Client: What is the target, and where does the binder sit?

Consultant: It is a cupin domain-containing protein from Pseudomonadota, possibly just one domain of it. The binder, a nanobody, starts out against a patch of beta strands and neighbouring loops. All structures and binding outcomes here are computed predictions, not measurements.

Client: Here are the sequences, each numbered sequentially, without antibody numbering.

Target: MAIPHTHPGQPVDIAAAVAAGALSATALFKSRDLEVIRLLIPAGKGLPPHRVPGEITVQCVSGQIEIGLDGESAQLAPGQLLYLTGDAMHSVLAITDACALVTIALQAPSTVL

Starting nanobody: QVQLVESGGGSVQAGGSLRLSCVASGDTSKLEVVGWFRQAPGKEREGVAALATRFGLTYYADSVKGRFTVSLDNAKNTVYLQMNSLKPEDTALYYCAADEGLDDDLLNQGNYDYWGQGTQVTVSA

This is the structural model for those sequences.
Amino acid sequence: MAIPHTHPGQPVDIAAAVAAGALSATALFKSRDLEVIRLLIPAGKGLPPHRVPGEITVQCVSGQIEIGLDGESAQLAPGQLLYLTGDAMHSVLAITDACALVTIALQAPSTVL
Amino acid sequence: QVQLVESGGGSVQAGGSLRLSCVASGDTSKLEVVGWFRQAPGKEREGVAALATRFGLTYYADSVKGRFTVSLDNAKNTVYLQMNSLKPEDTALYYCAADEGLDDDLLNQGNYDYWGQGTQVTVSA
Repeated sequence: MAIPHTHPGQPVDIAAAVAAGALSATALFKSRDLEVIRLLIPAGKGLPPHRVPGEITVQCVSGQIEIGLDGESAQLAPGQLLYLTGDAMHSVLAITDACALVTIALQAPSTVL
Repeated sequence: QVQLVESGGGSVQAGGSLRLSCVASGDTSKLEVVGWFRQAPGKEREGVAALATRFGLTYYADSVKGRFTVSLDNAKNTVYLQMNSLKPEDTALYYCAADEGLDDDLLNQGNYDYWGQGTQVTVSA
């Protein structure tokens, strides 16, 4: 198992330098109910369209990013955040070198309906 | 507990192709990454390719870029490593590895808790 980056009650640094040509998605922590991922995205790179079962937030920490949403898009600057409902298809594109924080609500497996 | 079983290894002449398979079983719902590693005789084990399964992100060692492709079949819980344009230096024991967390360096074997037994690939001149 990889060494955890943080524990309950312990601060962790979010901002980090974007390495040239290398997209990074690192879990700062993953608990029973939450996963928080730091994305470091070189300009022109991103995540292709995908979805997750739970609700998520995407927060821009530095740089400029564009979130693709079902034929539309939203741009995020530092200090801005959006959220998405579960199973919403989305993509991420860095306009400049960017750091983003993604929080994922982890869902228990459905056993009915 | 996750179990990983590799298959698809064998002998091939230089320039040939092979496809390795890694079948995951057990409690696989929490896995976030699958990686391929290889160990040639007398050498340290090294990262070859990795797939961040939730995001569909792939990473490759420089020595295999453009020749190897990692992919996932979710319905079969199987990760593939397609190896094209094989060279004698690709000869090694290839391991599948997996983990429940995403780290900065997905080609670092220290970041993986689950390991298969390995499948041998031999490339003759």

The starting nanobody is our reference until a design beats it. Take D103S/G110F, in CDR3. D103 rests against the target's A2, and G110 grazes its M1. Which way does predicted affinity shift?

Consultant: Downward. No reliable pose emerges, so the effects of losing a charge and adding a bulky ring cannot be separated.

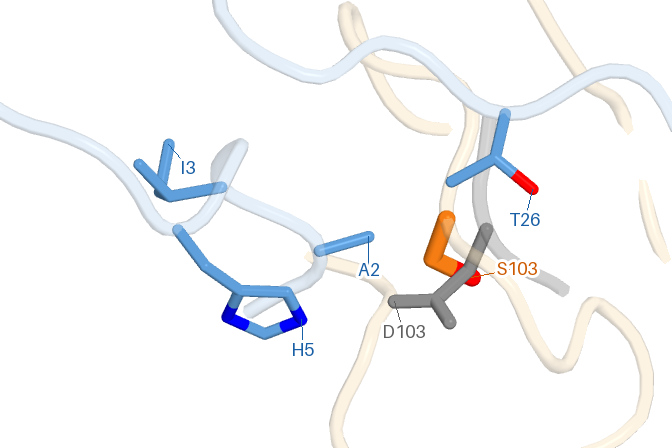
D103S near target A2, I3, H5 and T26, with the old side chain gray, the new one orange and target residues blue. Each close-up shows one of several predicted models, with close polar atoms joined by dashes; some don't hold up in repeat predictions, and the text doesn't count them.

Client: In Y59L/Y112I, CDR2's Y59 hydrogen-bonds to the backbone of target L23, while CDR3's Y112 only brushes target M1. Is affinity expected to increase?

Consultant: No, a decrease is expected, and the binding mode is uncertain. Leucine has no hydroxyl to make that bond, which may matter, though Y112I could contribute.

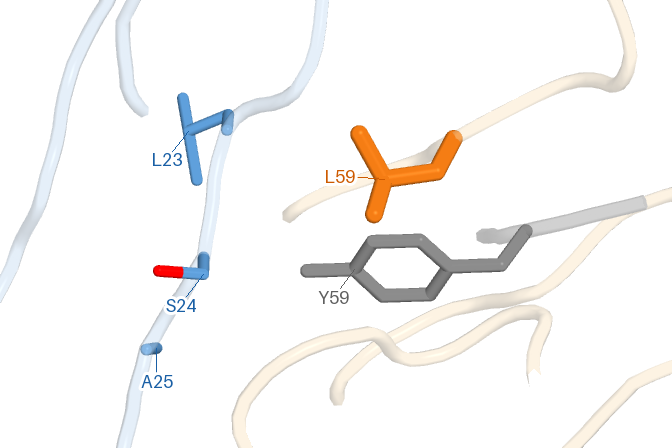
Y59L beside target L23, S24 and A25.

Client: G110E/Y112Q replaces both CDR3 residues that skim target M1. Is it predicted to bind more strongly or more weakly than the reference?

Consultant: More weakly, with no dependable pose. Such faint contacts don't explain the result; perhaps these residues help shape the loop.

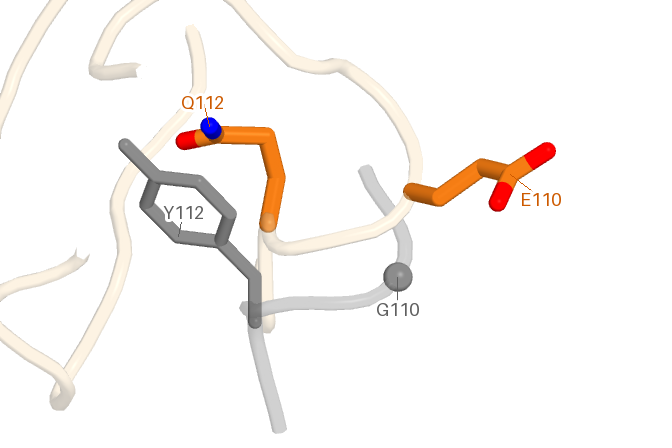
G110E/Y112Q, with no target residue close enough to be drawn.

Client: Consider R54Y/L102D. CDR2's R54 forms a salt bridge with target E35 and lies against V52 and I104, close to the target's likewise positive K30. CDR3's L102 touches target A25 and bonds backbone to backbone with A27. Where does affinity go?

Consultant: It likely drops, and the model finds no convincing placement. Aspartate would pay to shed water against a nonpolar surface, but the tyrosine may share responsibility.

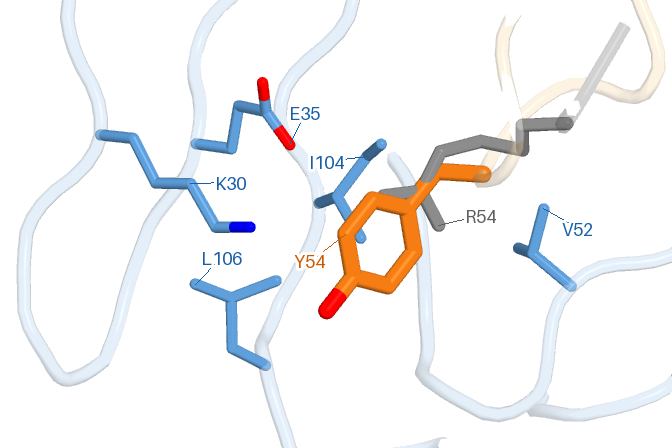
R54Y among target K30, E35, V52, I104 and L106.

Client: G101M changes a CDR3 glycine that has no steady target contact. Should we expect higher affinity?

Consultant: Yes, an increase is expected, and this becomes the reference. M101 nestles against target H5, F29 and K30. Its flexible, nonpolar side chain probably covers surface that glycine leaves bare. That appears to outweigh the loosening of binder D103 and N111 from target A2, and of binder D113 from the M1 backbone.

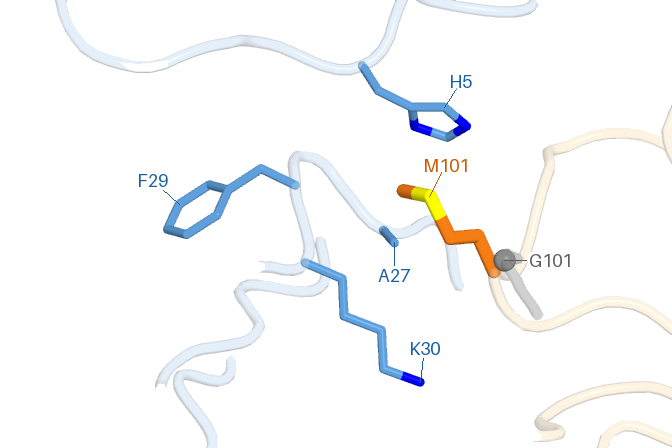
G101M with target H5, A27, F29 and K30.

Client: Now E32Q/F55Y. CDR1's E32 forms a salt bridge with target K30, near the negative E35. CDR2's F55 sits among target A25, I37, L47 and H50. Stronger or weaker?

Consultant: Much weaker in the prediction, without a trustworthy pose. The pair removes a charge and brings a hydroxyl into a mostly hydrophobic pocket; either could be costly.

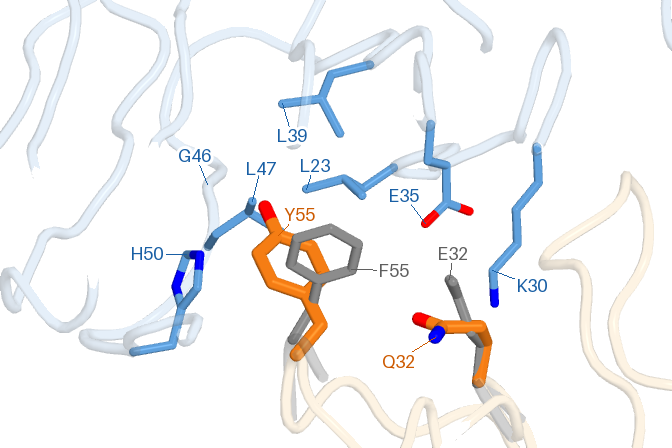
E32Q/F55Y laid onto the earlier design's pose, near target K30, E35, L39, L47 and H50.

Client: With E100D/L102F, CDR3's E100 hydrogen-bonds through its backbone to target K30, and L102 meets target A25 and A27. Which direction does affinity take?

Consultant: Sharply downward, the model predicts, and no pose is secure. A backbone bond need not depend on side-chain length, so I suspect the phenylalanine crowds the strand, though it isn't tested alone.

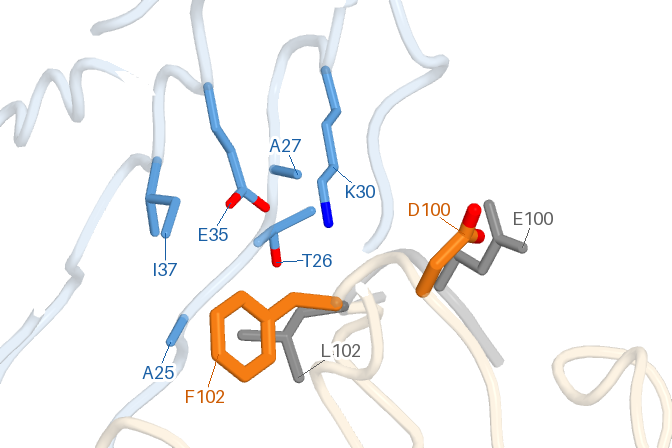
E100D/L102F near target A25, T26, A27, K30 and I37.

Client: R54A/D104I changes R54, the partner of target E35, and CDR3's D104, which touches target A2, hydrogen-bonds to T26 and forms a salt bridge with R38. Is a gain in affinity expected?

Consultant: No, a large decrease is expected, with the placement unresolved. Alanine offers little packing and isoleucine no polar bonds, but their shares of the loss are unknown.

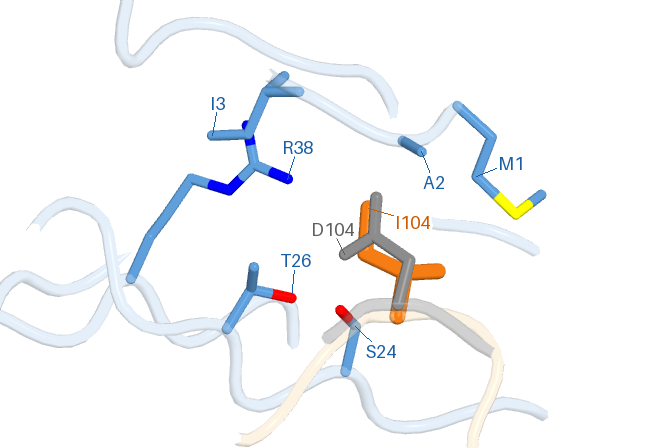
D104I laid onto the earlier design's pose, near target A2, T26 and R38.

Client: In K30Q/L102E, the binder's K30, in CDR1, has a backbone hydrogen bond to the target's own K30, and L102 lies along target A25 and A27. How does this compare with the reference?

Consultant: It is predicted to be far weaker. Q30 keeps its bond and adds another to that lysine. E102 still touches A25 but loses the backbone pairing with A27, and binder D103 loses a hydrogen bond to target H5. A charge at 102 plausibly upsets the loop's fit against the strand.

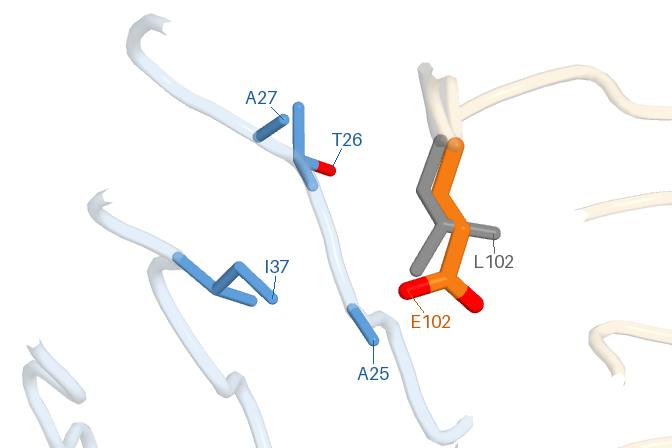
L102E beside target A25, T26, A27 and I37.

Client: What about F55E/D103G? F55 occupies the pocket at target I37 and L47, and D103 hydrogen-bonds to target H5. Which way does affinity move?

Consultant: It likely falls steeply, and no credible pose remains. Putting a carboxylate in place of a ring surrounded by hydrophobic groups is the obvious suspect.

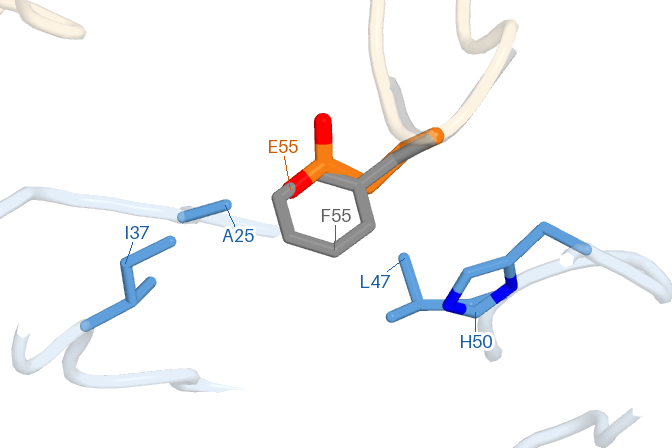
F55E laid onto the earlier design's pose, among target A25, I37, L47 and H50.

Client: Does D103G alone, at that same contact with target H5, raise expected affinity?

Consultant: No; essentially no change is expected, and the reference stays. G103 merely grazes target A25 and T26. The H5 bond seems dispensable, which points to F55E as the main problem in the previous design.

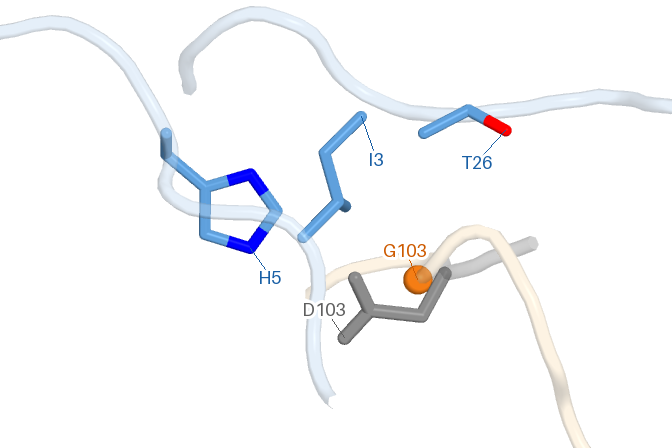
D103G near target I3, H5 and T26.

Client: K30R/E32R alters CDR1, where the binder's K30 bonds through its backbone to target K30, and E32 forms a salt bridge with that same lysine. Stronger or weaker?

Consultant: Weaker, as modelled. Binder R30 keeps the backbone bond, and binder R32 gains a salt bridge with target E35. Both arginines, however, sit near target K30, while binder R54 no longer does. With R54 still present, the area may hold too much positive charge.

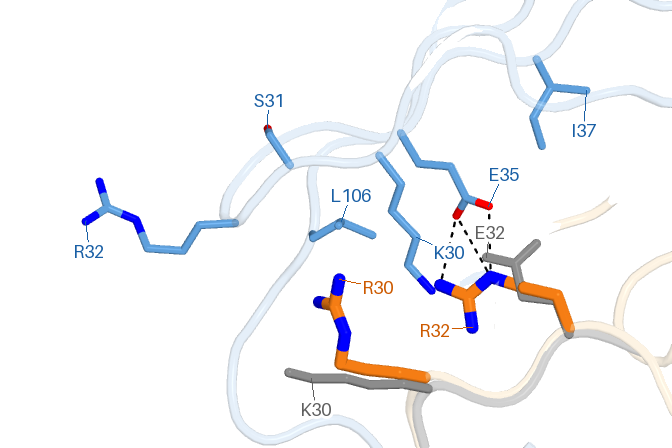
K30R/E32R near target K30, S31, R32, E35 and L106.

Client: In G56S/D104H, CDR2's G56 has no steady target contact, and D104 engages target A2, T26 and R38. What is the predicted shift?

Consultant: A large one downward, with no clear pose. Histidine is bulkier than aspartate and lacks its negative charge, while serine may restrict the CDR2 turn. The cause stays open.

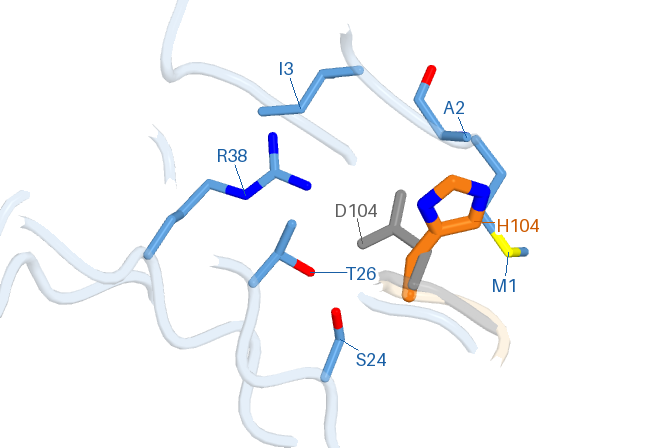
D104H laid onto the earlier design's pose, near target A2, T26 and R38.

Client: M101V/D104N changes M101, which lies against target H5, F29 and K30, along with D104 at target A2, T26 and R38. Is affinity expected to rise?

Consultant: No, a large decrease is expected. V101 keeps H5 and K30 but no longer reaches F29. N104 touches target I3 and T26, without the hydrogen bond or salt bridge. Shorter reach and lost polar contacts may both count.

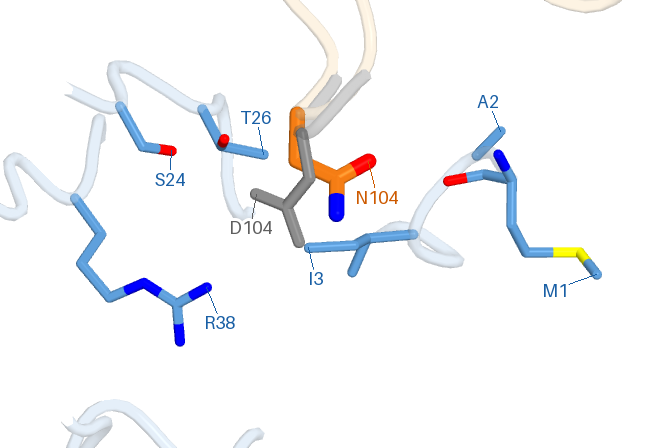
D104N near target A2, I3, T26 and R38.

Client: Take T28V/R54I. CDR1's T28 makes no lasting target contact; R54 pairs with target E35, touches V52 and I104, and lies near K30. Is this a stronger or weaker binder?

Consultant: It is predicted to be stronger and becomes the reference. I54 rests on target V52, and V28 still has no steady contact. Binder M101 gains target A27, while D104 loses its salt bridge to R38. Relieving repulsion from target K30 may help, but tyrosine and alanine would do that too, and their designs fared poorly. Isoleucine's shape or the accompanying replacements could explain the difference.

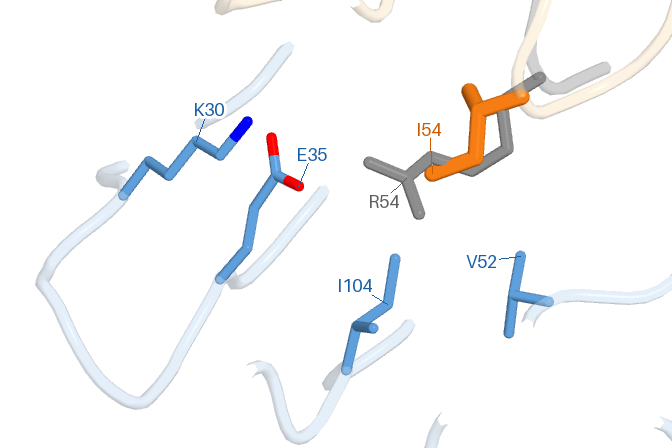
R54I with target K30, E35, V52 and I104.

Client: Apply K30R/E32R to this reference. The binder's K30 has its backbone bond to target K30, while E32 lies against that lysine and forms a salt bridge with it. Which way does affinity shift?

Consultant: Upward, by the prediction, so both replacements are kept. Binder R30 retains its backbone bond, lies along target K30, L106 and P109, and hydrogen-bonds to the backbones of target R32 and Q107. Binder R32 pairs with E35, though still near target K30. CDR1 also engages the target's C-terminal tail: D27 touches P109, and V28 touches T111 and pairs backbones with S110.

The same replacements scored worse before T28V/R54I. Removing R54 may leave E35 free for the new arginine, and valine may suit the tail; the two effects aren't separated.

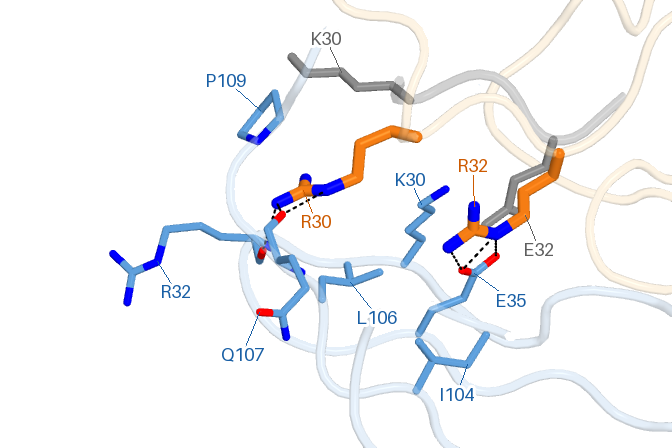
K30R/E32R with target K30, R32, E35, L106, Q107 and P109.

Client: In A52L/E100D, CDR2's A52 has no steady target contact, and E100 has its backbone bond to target K30. Is an affinity increase expected?

Consultant: Yes, an increase is expected, making this the reference. L52 only brushes target A25, D100 keeps the backbone bond, and binder D104 gains a hydrogen bond to the backbone of target A2. These small changes don't clearly explain the gain. Since E100D is tolerated here, L102F looks the likelier cause of the earlier loss.

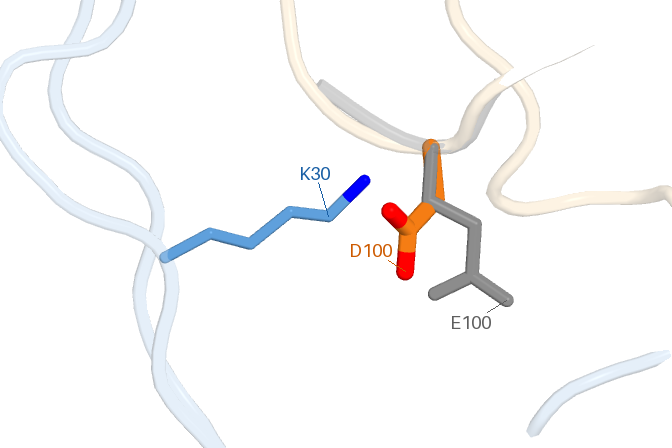
E100D beside target K30.

Client: Which design is best overall?

Consultant: That one, carrying T28V/K30R/E32R/A52L/R54I/E100D/G101M. It has a confidently modelled interface and is predicted to bind far better than the start.

Its sequence is: QVQLVESGGGSVQAGGSLRLSCVASGDVSRLRVVGWFRQAPGKEREGVAALLTIFGLTYYADSVKGRFTVSLDNAKNTVYLQMNSLKPEDTALYYCAADDMLDDDLLNQGNYDYWGQGTQVTVSA

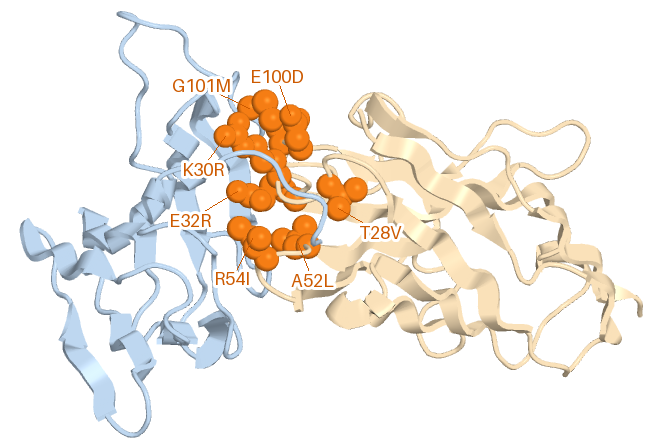
The whole final complex, with the target pale blue, the binder pale orange and side chains that differ from the start as orange spheres.

Client: So what does this target want from a binder?

Consultant: The predictions favor a hydrophobic centre. Binder F55 fills the pocket of target A25, I37, L39, L47 and H50, flanked by L57 on L23 and L47, and by Y59 bonding to the L23 backbone. In CDR3, they favor a long nonpolar side chain at 101, reaching target F29, and leucine at 102, whose backbone pairs with A27.

They also favor arginines at binder positions 30 and 32, for backbone bonding and a salt bridge to target E35, but only alongside V28 and I54. The target's tail then lies along CDR1, with its L113 meeting binder L31 and framework residues L72, N74 and N77.

Binder position 103 can do without a side chain, whereas 104 seems best left as aspartate. The predictions argue against polar groups at 55, charge or a bulky ring at 102, and crowded positive charge near target K30. Most of those warnings rest on paired replacements, so they remain inferences.